The target is nucleoredoxin-like protein 2 isoform X3 from Dermacentor.

Target sequence: MADIFKGKSLIKKDGKSFPAEPVLRDKQLICLYFAAQWCPPCRMFTPVLANVYKDAKEDNLAIEVVFISADRNKQDMLNYMRTSHGDWYGLPFDDPLQRRTALPAAGASRGGYSR

Starting nanobody, with both chains numbered sequentially from their first residue: QVQLQESGGGLVQAGGSLRLSCAASERTRSILIMGWFRQGPGKEREFAAAINIRSGTTYYADSVKGRFTISRDNDKNTVYLQMNSLKPDDTAVYYCAALRLGDVDEDRIATLGEYWGQGTQVTVSS

Structure prediction before any mutation:
């Protein structure tokens, strides 16, 4: 069980809310996807990730994707999810965890910064 | 830590072919997707082709379907983009990109990271 999601909710692209624990309880891997609609590379890359995610689900891999939005407002976040994302989950826009994870302002590249 | 190096760009006549290569600087089993994006003069960077590293499944932008083929050589940590029937509109800097899964923590959480090459120029003359 992922402690940072304990007691939290996750949303899908239609805005419906789900308790995080049942969603994540049996996953072997939880992938955090930092992105925003205003980020051009993110907009181009997200649909490719959605196809990869769909294939992984069809293969019964125990993975999940949780979108962490750097969008300016909830409407932009949901619009981005509706237009480009796979059938995964997002952290609610107003969740304090979104700011505590120290999200890079621009969904910054991890190219040389890996620790 | 992944560095991507593109090669194979150049000048070619319309209707011609080129093959691009992208080598990852070190072996990594955590790369989920590799692919190619391109940026033409005065345009934003756009998706061209990608491959799921584990399954081999390929994905293409509509503008290149049937003309471009992406493939992978697992032993060399390299992907290739075979570009046939090239058009002047295919003129662009082609960037290799990878989506890599970072280290998995104690809570089974990992962050997806994007890595980009420096780009290789493809110019298609009429």
């Amino acid at each position: 069980m992922a402690d940072i999601f304990k007691g939290k909710s996750l949303i899908k692209k239609d805005g419906k809310s789900f308790p995080a624990e049942p969603v994540l309880r049996d996953k072997q891997l939880i992938c955090l996807y930092f992105a925003a609609q205003w980020c051009p590379p993110c907009r181009m890359f997200t649909p490719v990730l959605a196809n990869v995610y769909k294939d992984a689900k069809e293969d019964n891999l125990a993975i999940e994707v949780v979108f962490i939005s750097a969008d300016r407002n909830k409407q932009d976040m949901l619009n981005y999810m509706r237009t480009s994302h796979g059938d995964w989950y997002g952290l609610p826009f107003d969740d304090p965890l979104q700011r505590r994870t120290a999200l890079p302002a621009a969904g910054a590249s991890r190219g040389g910064y890996s620790r | 830590q992944v560095q991507l190096q593109e090669s194979g760009g150049g000048l070619v006549q319309a209707g011609g072919s080129l093959r691009l290569s992208c080598a990852a600087s070190e072996r990594t089993r955590s790369i989920l997707i590799m692919g190619w994006f391109r940026q033409g003069p005065g345009k934003e960077r756009e998706f061209a082709a990608a491959i799921n590293i584990r399954s081999g499944t390929t994905y293409y932008a509509d503008s290149v379907k049937g003309r471009f083929t992406i493939s992978r050589d697992n032993d060399k940590n390299t992907v290739y983009l075979q570009m046939n029937s090239l058009k002047p509109d295919d003129t662009a800097v082609y960037y290799c990109a990878a989506l890599r899964l970072g280290d998995v923590d104690e809570d089974r959480i990992a962050t997806l990271g994007e890595y980009w090459g420096q780009g290789t120029q493809v110019t298609v003359s009429s």

Every structure and every binding outcome below is computed by a model, not measured in a laboratory, so whether any of these designs really binds is unknown.

### Mutant 1: Leu99Pro

What happens when Leu99, in CDR3, becomes proline? In the starting design, the first incumbent, this leucine packs against the target's Phe45 and Leu49.

Result: The swap is predicted to be badly damaging, and the incumbent stays. Pro99 still meets Phe45 but loses Leu49, and the binder's Ile33 and Phe37 each lose a contact nearby. Proline's smaller, more rigid side chain probably fills this greasy patch less well.

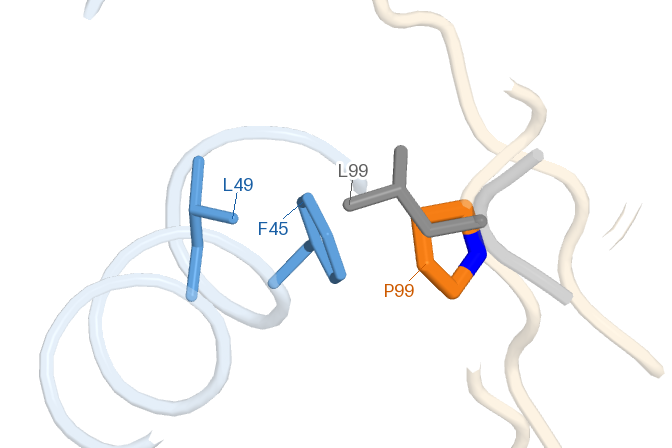
Leu99Pro, with the old side chain in gray, the new one in orange and the target's Phe45 and Leu49 in blue. Throughout, dashed lines are the polar contacts of just the one model drawn; the text counts only contacts that most of the models share.

### Mutant 2: Arg54Asn and Arg108Met

Can two arginines be replaced by uncharged residues? Arg54, in CDR2, forms a salt bridge with the target's Asp59. Arg108, in CDR3, hydrogen-bonds through its side chain to the backbone of Lys27, lies against Gln28, and pairs backbone to backbone with Ile30.

Result: The pair is predicted to be tolerated, ranking level with the incumbent, which is kept. Asn54 has no lasting target contact, while Met108 keeps the Gln28 packing and the backbone pairing. The lost polar contacts may be worth little because water competes for such groups at a surface.

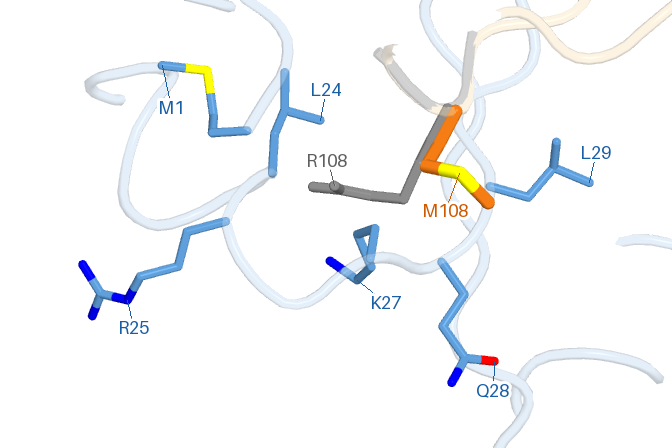
Arg108Met, shown with the target's Met1, Leu24, Arg25, Lys27, Gln28 and Leu29.

### Mutant 3: Leu112Phe and Tyr115Asn

Does a larger, aromatic residue suit position 112? Leu112, in CDR3, packs on the target's Cys31, Tyr33 and Leu49, and its backbone bonds with that of Leu32. Tyr115, also in CDR3, has no steady target contact. Both change at once.

Result: This mutant ranks far worse, so the incumbent remains. The model finds no placement it trusts for either new residue, so contacts cannot explain the drop. One possibility is that phenylalanine is too bulky for the space leucine fills.

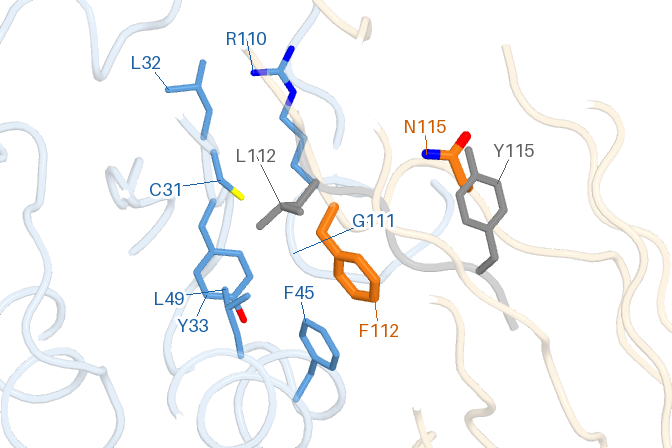
Leu112Phe and Tyr115Asn, with the target's Cys31, Leu32, Tyr33, Phe45, Leu49, Arg110 and Gly111.

### Mutant 4: Asp107Gly

What if Asp107 loses its side chain? This CDR3 residue packs on the target's Ala2, but its negative charge sits close to another, on Asp3.

Result: Predicted binding is about the same, and the incumbent is not replaced. Gly107 only grazes Ala2 and Ile30, while the binder's Glu114 now leans on the target's Pro41. Relief from the like charges may offset the lost packing.

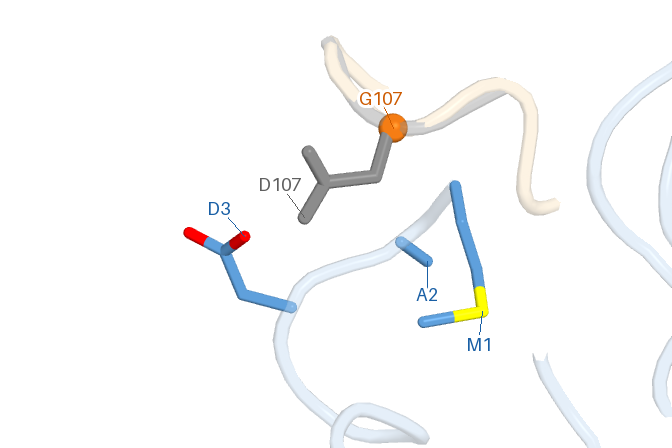
Asp107Gly, with the target's Met1, Ala2 and Asp3.

### Mutant 5: Leu99Gly, Asp107Arg and Tyr115Ser

Could a positive charge at 107 make use of the target's Asp3 while two other CDR3 side chains shrink? Leu99 packs on Phe45 and Leu49, Asp107 touches Ala2 near Asp3, and Tyr115 makes no steady contact.

Result: The triple mutant is predicted to bind much more weakly, leaving the incumbent in place. Gly99 merely brushes Phe45, Arg107 has only light contact with Asp3, Ile4 and Pro104, and Ser115 contacts nothing steadily. Loss of the leucine's nonpolar bulk is a likely contributor, though the three swaps are not separated.

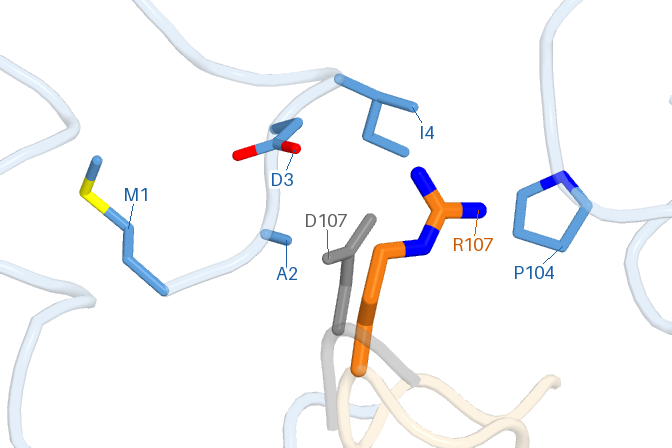
Asp107Arg, with the target's Met1, Ala2, Asp3, Ile4 and Pro104.

### Mutant 6: Ala110Leu and Thr111Trp

Is there room for bigger side chains at two neighboring CDR3 positions? Ala110 pairs through its backbone with the target's Ile30 and Leu32, and Thr111 packs on Phe34.

Result: Far worse is the ranking here, and the incumbent holds. Neither new residue gets a reliable placement, so the contacts leave the cause open. Added bulk beside the paired backbones could well be hard to accommodate, but the two swaps cannot be told apart.

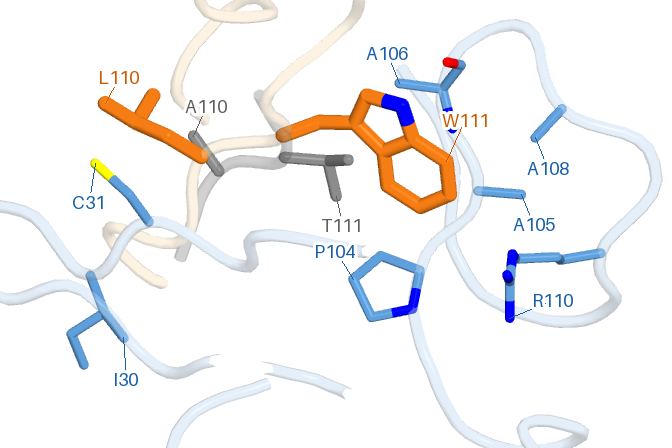
Ala110Leu and Thr111Trp, with the target's Ile30, Cys31, Pro104, Ala105, Ala106, Ala108 and Arg110.

### Mutant 7: Ile109Thr and Gly113Asp

Can CDR3 trade some grease for polarity? Ile109 packs on the target's Ala2, Ile4, Ile30 and Leu32. Gly113 just grazes the target's Arg110.

Result: This mutant ranks better and becomes the incumbent, carrying both swaps forward. Thr109 keeps only Leu32, while Asp113 gains a side-chain hydrogen bond to the backbone of the target's Gly107. That new bond may help repay the lost packing, but the contributions of the two swaps are not isolated.

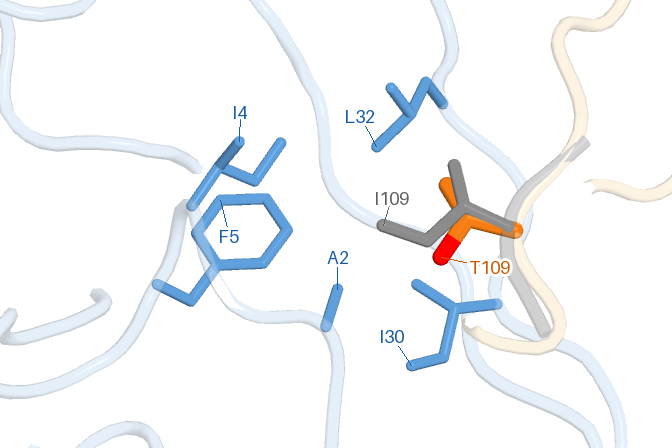
Ile109Thr, with the target's Ala2, Ile4, Phe5, Ile30 and Leu32.

### Mutant 8: Ile33Gly, Thr111Ile and Leu112Lys

What follows if two greasy residues are given up and one is added? Ile33, in CDR1, packs on the target's Phe45, Val48, Leu49 and Val52. In CDR3, Thr111 packs on Phe34, and Leu112 on Cys31, Tyr33 and Leu49.

Result: The combination is predicted to be severely damaging, and the incumbent stands. Gly33 reaches nothing steadily. Lys112 keeps its backbone bond with Leu32 but packs only on Tyr33, while Ile111 gains Leu32 and Pro104. Losing nonpolar packing at 33 and 112 probably outweighs that gain.

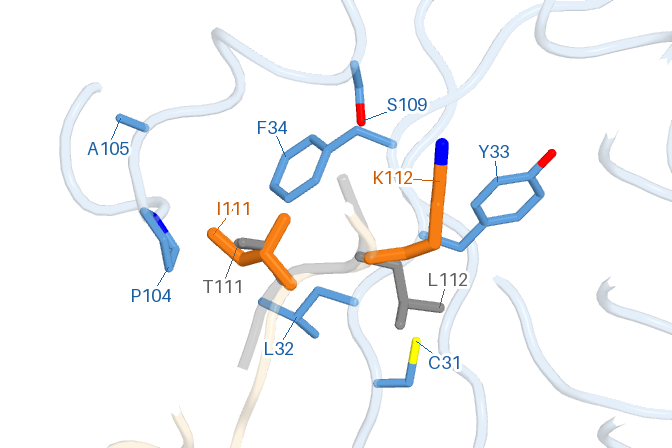
Leu112Lys and Thr111Ile, with the target's Cys31, Leu32, Tyr33, Phe34, Pro104, Ala105 and Ser109.

### Mutant 9: Asn52Asp, Tyr59Phe and Asp113Ser

How much do three polar details matter? In CDR2, Asn52 grazes the target's Val52, and Tyr59 packs on Asn51, Val52 and Asp55 with a hydrogen bond to Asp55. In CDR3, Asp113 bonds to the backbone of Gly107.

Result: No real change is predicted, so the incumbent is retained. Asp52 packs on Val52 but puts a like charge near Asp55, Phe59 keeps Asn51 and Val52 without the hydrogen bond, and Ser113 bonds to the target's Arg110 instead. Small gains and losses may cancel.

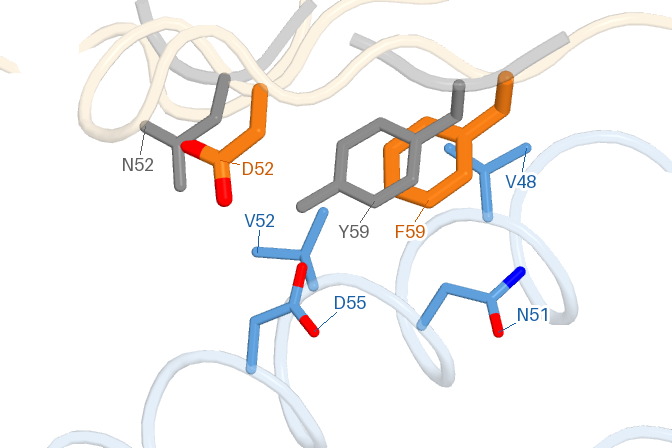
Tyr59Phe and Asn52Asp, with the target's Val48, Asn51, Val52 and Asp55.

### Mutant 10: Asn52Trp

What does a large aromatic residue do at position 52? The incumbent's Asn52, in CDR2, has only a faint touch on the target's Val52.

Result: The swap is predicted to be advantageous, and this mutant is the new incumbent. Trp52 packs on Val52, Asp55, Ala56 and Leu61, while the binder's Arg54 also gains Leu61 and Thr109 gains Ile30. The broad, mostly nonpolar side chain likely covers surface that asparagine leaves bare.

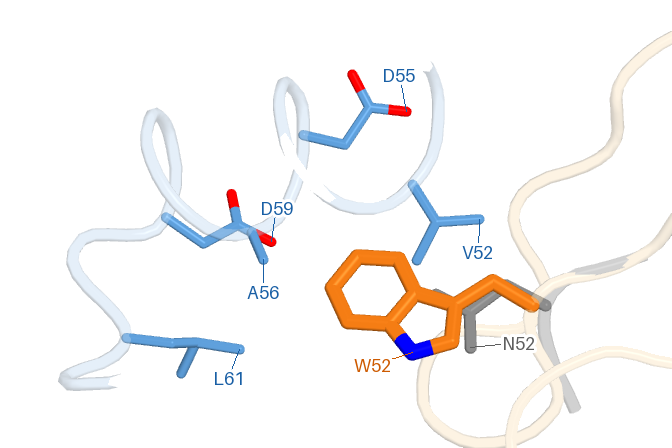
Asn52Trp, with the target's Val52, Asp55, Ala56, Asp59 and Leu61.

### Mutant 11: Leu112Pro

Can proline stand in for Leu112? This CDR3 leucine packs on the target's Cys31, Tyr33 and Leu49, and its backbone bonds with that of Leu32.

Result: Predicted binding is much weaker, and the incumbent survives. Pro112 has no dependable placement, so its contacts cannot be read. Proline's ring limits backbone hydrogen bonding, which offers a plausible reason.

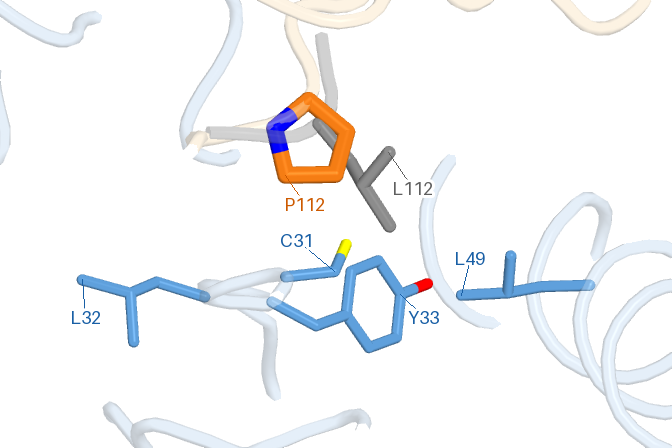
Leu112Pro, with the target's Cys31, Leu32, Tyr33 and Leu49.

### Mutant 12: Trp52Leu, Ala97Trp and Leu101Val

Does redistributing bulk across the interface work? Trp52, in CDR2, covers Val52, Asp55, Ala56 and Leu61. In CDR3, Ala97 packs on Phe45 and Leu101 on Leu29.

Result: It ranks far worse, and the incumbent is unchanged. Leu52 keeps only Val52, Trp97 still packs on Phe45, and Val101 barely reaches Leu29. The binder's Ile33 and Leu99 both lose Leu49. A large tryptophan at 97 may disturb its neighbors, but the contacts cannot apportion blame among the three.

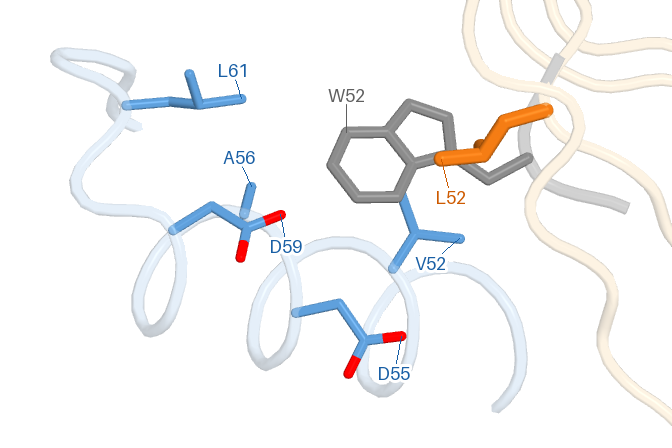
Trp52Leu, with the target's Val52, Asp55, Ala56, Asp59 and Leu61.

### Mutant 13: Ile33Phe

Would a bigger nonpolar residue serve at position 33? Ile33, in CDR1, packs on the target's Phe45, Val48, Leu49 and Val52.

Result: The swap is predicted to be highly damaging, so the incumbent stays. Phe33 keeps Phe45 and Val48 but loses the other two, and the binder's Trp52 loses Asp55, Ala56 and Leu61. The larger ring probably fits this crowded patch poorly.

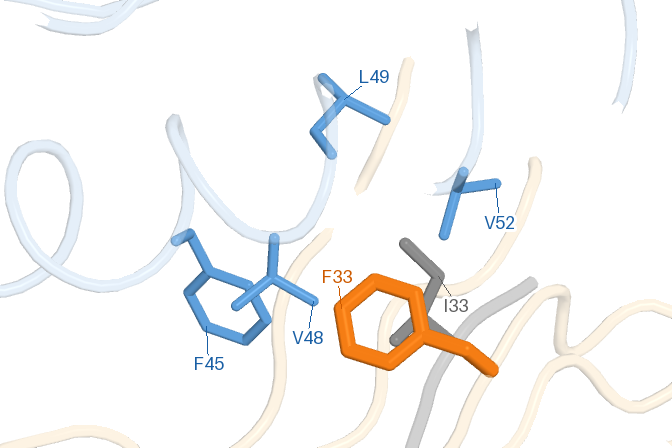
Ile33Phe, with the target's Phe45, Val48, Leu49 and Val52.

### Mutant 14: Asp107Gly and Ala110Pro

What if glycine at 107 is joined by proline at 110? Asp107 packs on Ala2 near the like-charged Asp3, and Ala110 pairs through its backbone with Ile30 and Leu32. Both lie in CDR3.

Result: Far weaker binding is predicted, and the incumbent keeps its place. Neither new residue is placed with confidence. Proline's restricted backbone bonding could explain the drop, especially as glycine alone is tolerated in the earlier background.

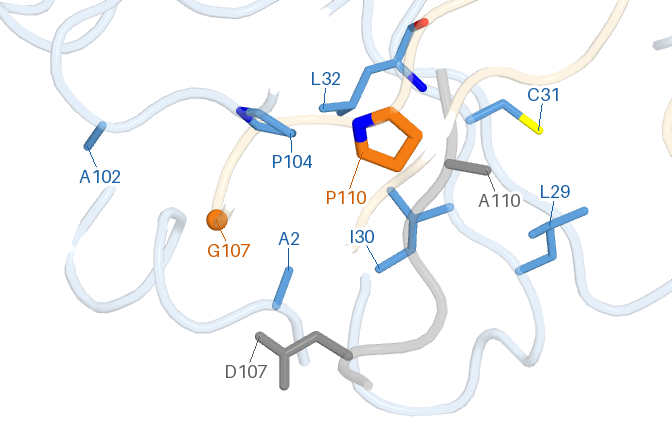
Asp107Gly and Ala110Pro laid onto the earlier design's pose, with the target's Ala2, Leu29, Ile30, Cys31, Leu32, Ala102 and Pro104.

### Mutant 15: Arg108Ser and Thr109Asn

Can two adjacent CDR3 residues become small and polar? Arg108 bonds to the backbone of Lys27, packs on Gln28 and pairs with Ile30 through its backbone. Thr109 packs on Ile30 and Leu32.

Result: This mutant ranks worse, and the incumbent is kept. Ser108 bonds to the backbone of Gln28 and retains the Ile30 pairing but not the packing, while Asn109 holds only Leu32. Reduced packing is the likely cost, shared between the swaps in unknown proportion.

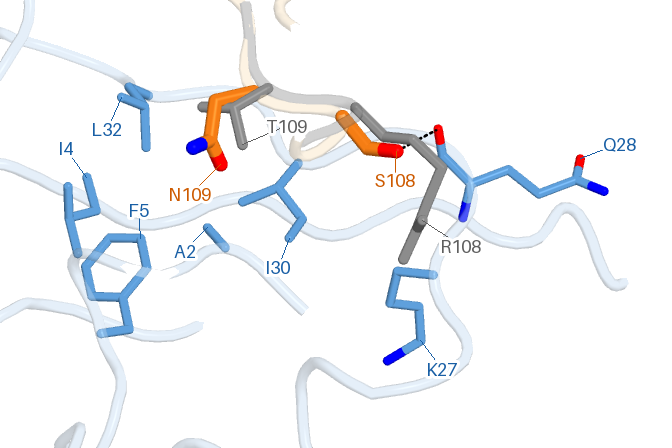
Arg108Ser and Thr109Asn, with the target's Ala2, Ile4, Phe5, Lys27, Gln28, Ile30 and Leu32.

### Mutant 16: Thr57Asn, Leu101Val and Glu114Tyr

What do three moderate changes do together? Thr57, in CDR2, grazes the target's Asp55. In CDR3, Leu101 packs on Leu29 and Glu114 on Phe45.

Result: The trio is predicted to bind more tightly and takes over as the incumbent. Asn57 hydrogen-bonds to Asp55. Tyr114 hydrogen-bonds to Tyr33 and packs on Tyr33, Cys42 and Phe45, while Val101 barely touches Leu29. The aromatic tyrosine probably suits its partly aromatic surroundings, though no mutant isolates its share.

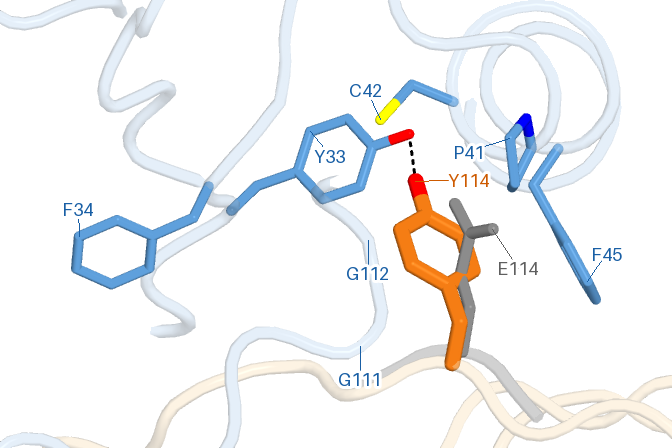
Glu114Tyr, with the target's Tyr33, Phe34, Pro41, Cys42, Phe45, Gly111 and Gly112.

### Mutant 17: Asp105Pro

Does the lightly engaged Asp105 matter? This CDR3 residue only skims the target's Pro104.

Result: The swap ranks worse, leaving the incumbent as it was. Pro105 has no steady contact, and the binder's Thr109 loses Ile30. Proline's rigidity may shift the loop, but so few direct contacts explain the result only partly.

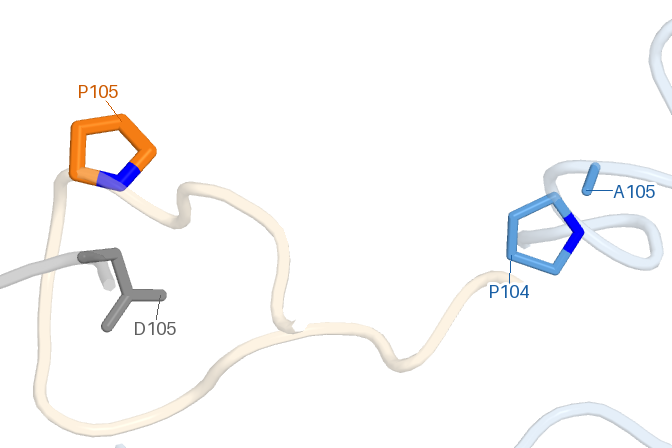
Asp105Pro, with the target's Pro104 and Ala105.

### What does this target want from a binder?

The overall best is mutant 16, which carries Asn52Trp, Thr57Asn, Leu101Val, Ile109Thr, Gly113Asp and Glu114Tyr. It is predicted to bind far more tightly than the starting design.

Final binder sequence: QVQLQESGGGLVQAGGSLRLSCAASERTRSILIMGWFRQGPGKEREFAAAIWIRSGNTYYADSVKGRFTISRDNDKNTVYLQMNSLKPDDTAVYYCAALRVGDVDEDRTATLDYYWGQGTQVTVSS

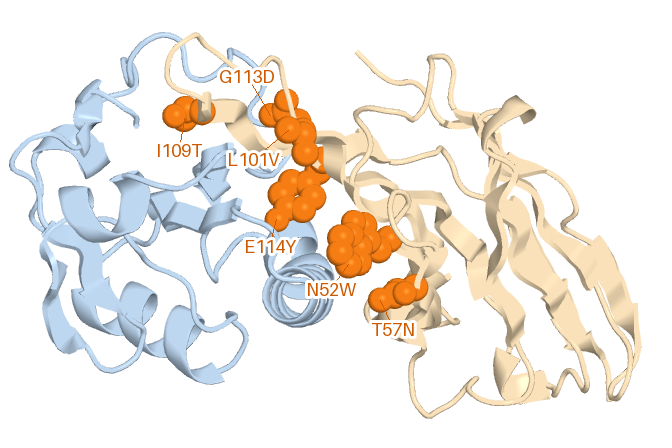
The whole final complex, with the target in pale blue, the binder in pale orange and the side chains that differ from the start as orange spheres.

The predictions favor a nonpolar core facing the target's Phe45, Val48, Leu49 and Val52. Isoleucine suits position 33 better than phenylalanine, and leucine suits 99 better than proline. At 112, leucine beats proline outright, while phenylalanine and lysine fail only in combinations. Glycine at 33 or 99 also appears only in losing combinations.

At 52, a broad aromatic is favored over asparagine, covering Val52, Asp55, Ala56 and Leu61. Tyrosine at 114 and asparagine at 57 look promising beside Tyr33 and Asp55, but they arrive together with valine at 101, so their separate value is unknown.

Along the target's Ile30 to Leu32 strand, backbone pairing by positions 108, 110 and 112 seems worth protecting: avoid proline at 112, and be wary of proline or added bulk at 110. Position 108 accepts methionine alongside another swap, but serine there comes with a loss when 109 also changes. Threonine at 109 works in the best design, though its own effect is unproven.

Polar contacts at the edge look more negotiable. Glycine is tolerated at 107, and the hydrogen bonds made by Tyr59 and Asp113 can be lost or exchanged together without a clear penalty. Even a lightly touching loop residue deserves care, however, as proline at 105 shows.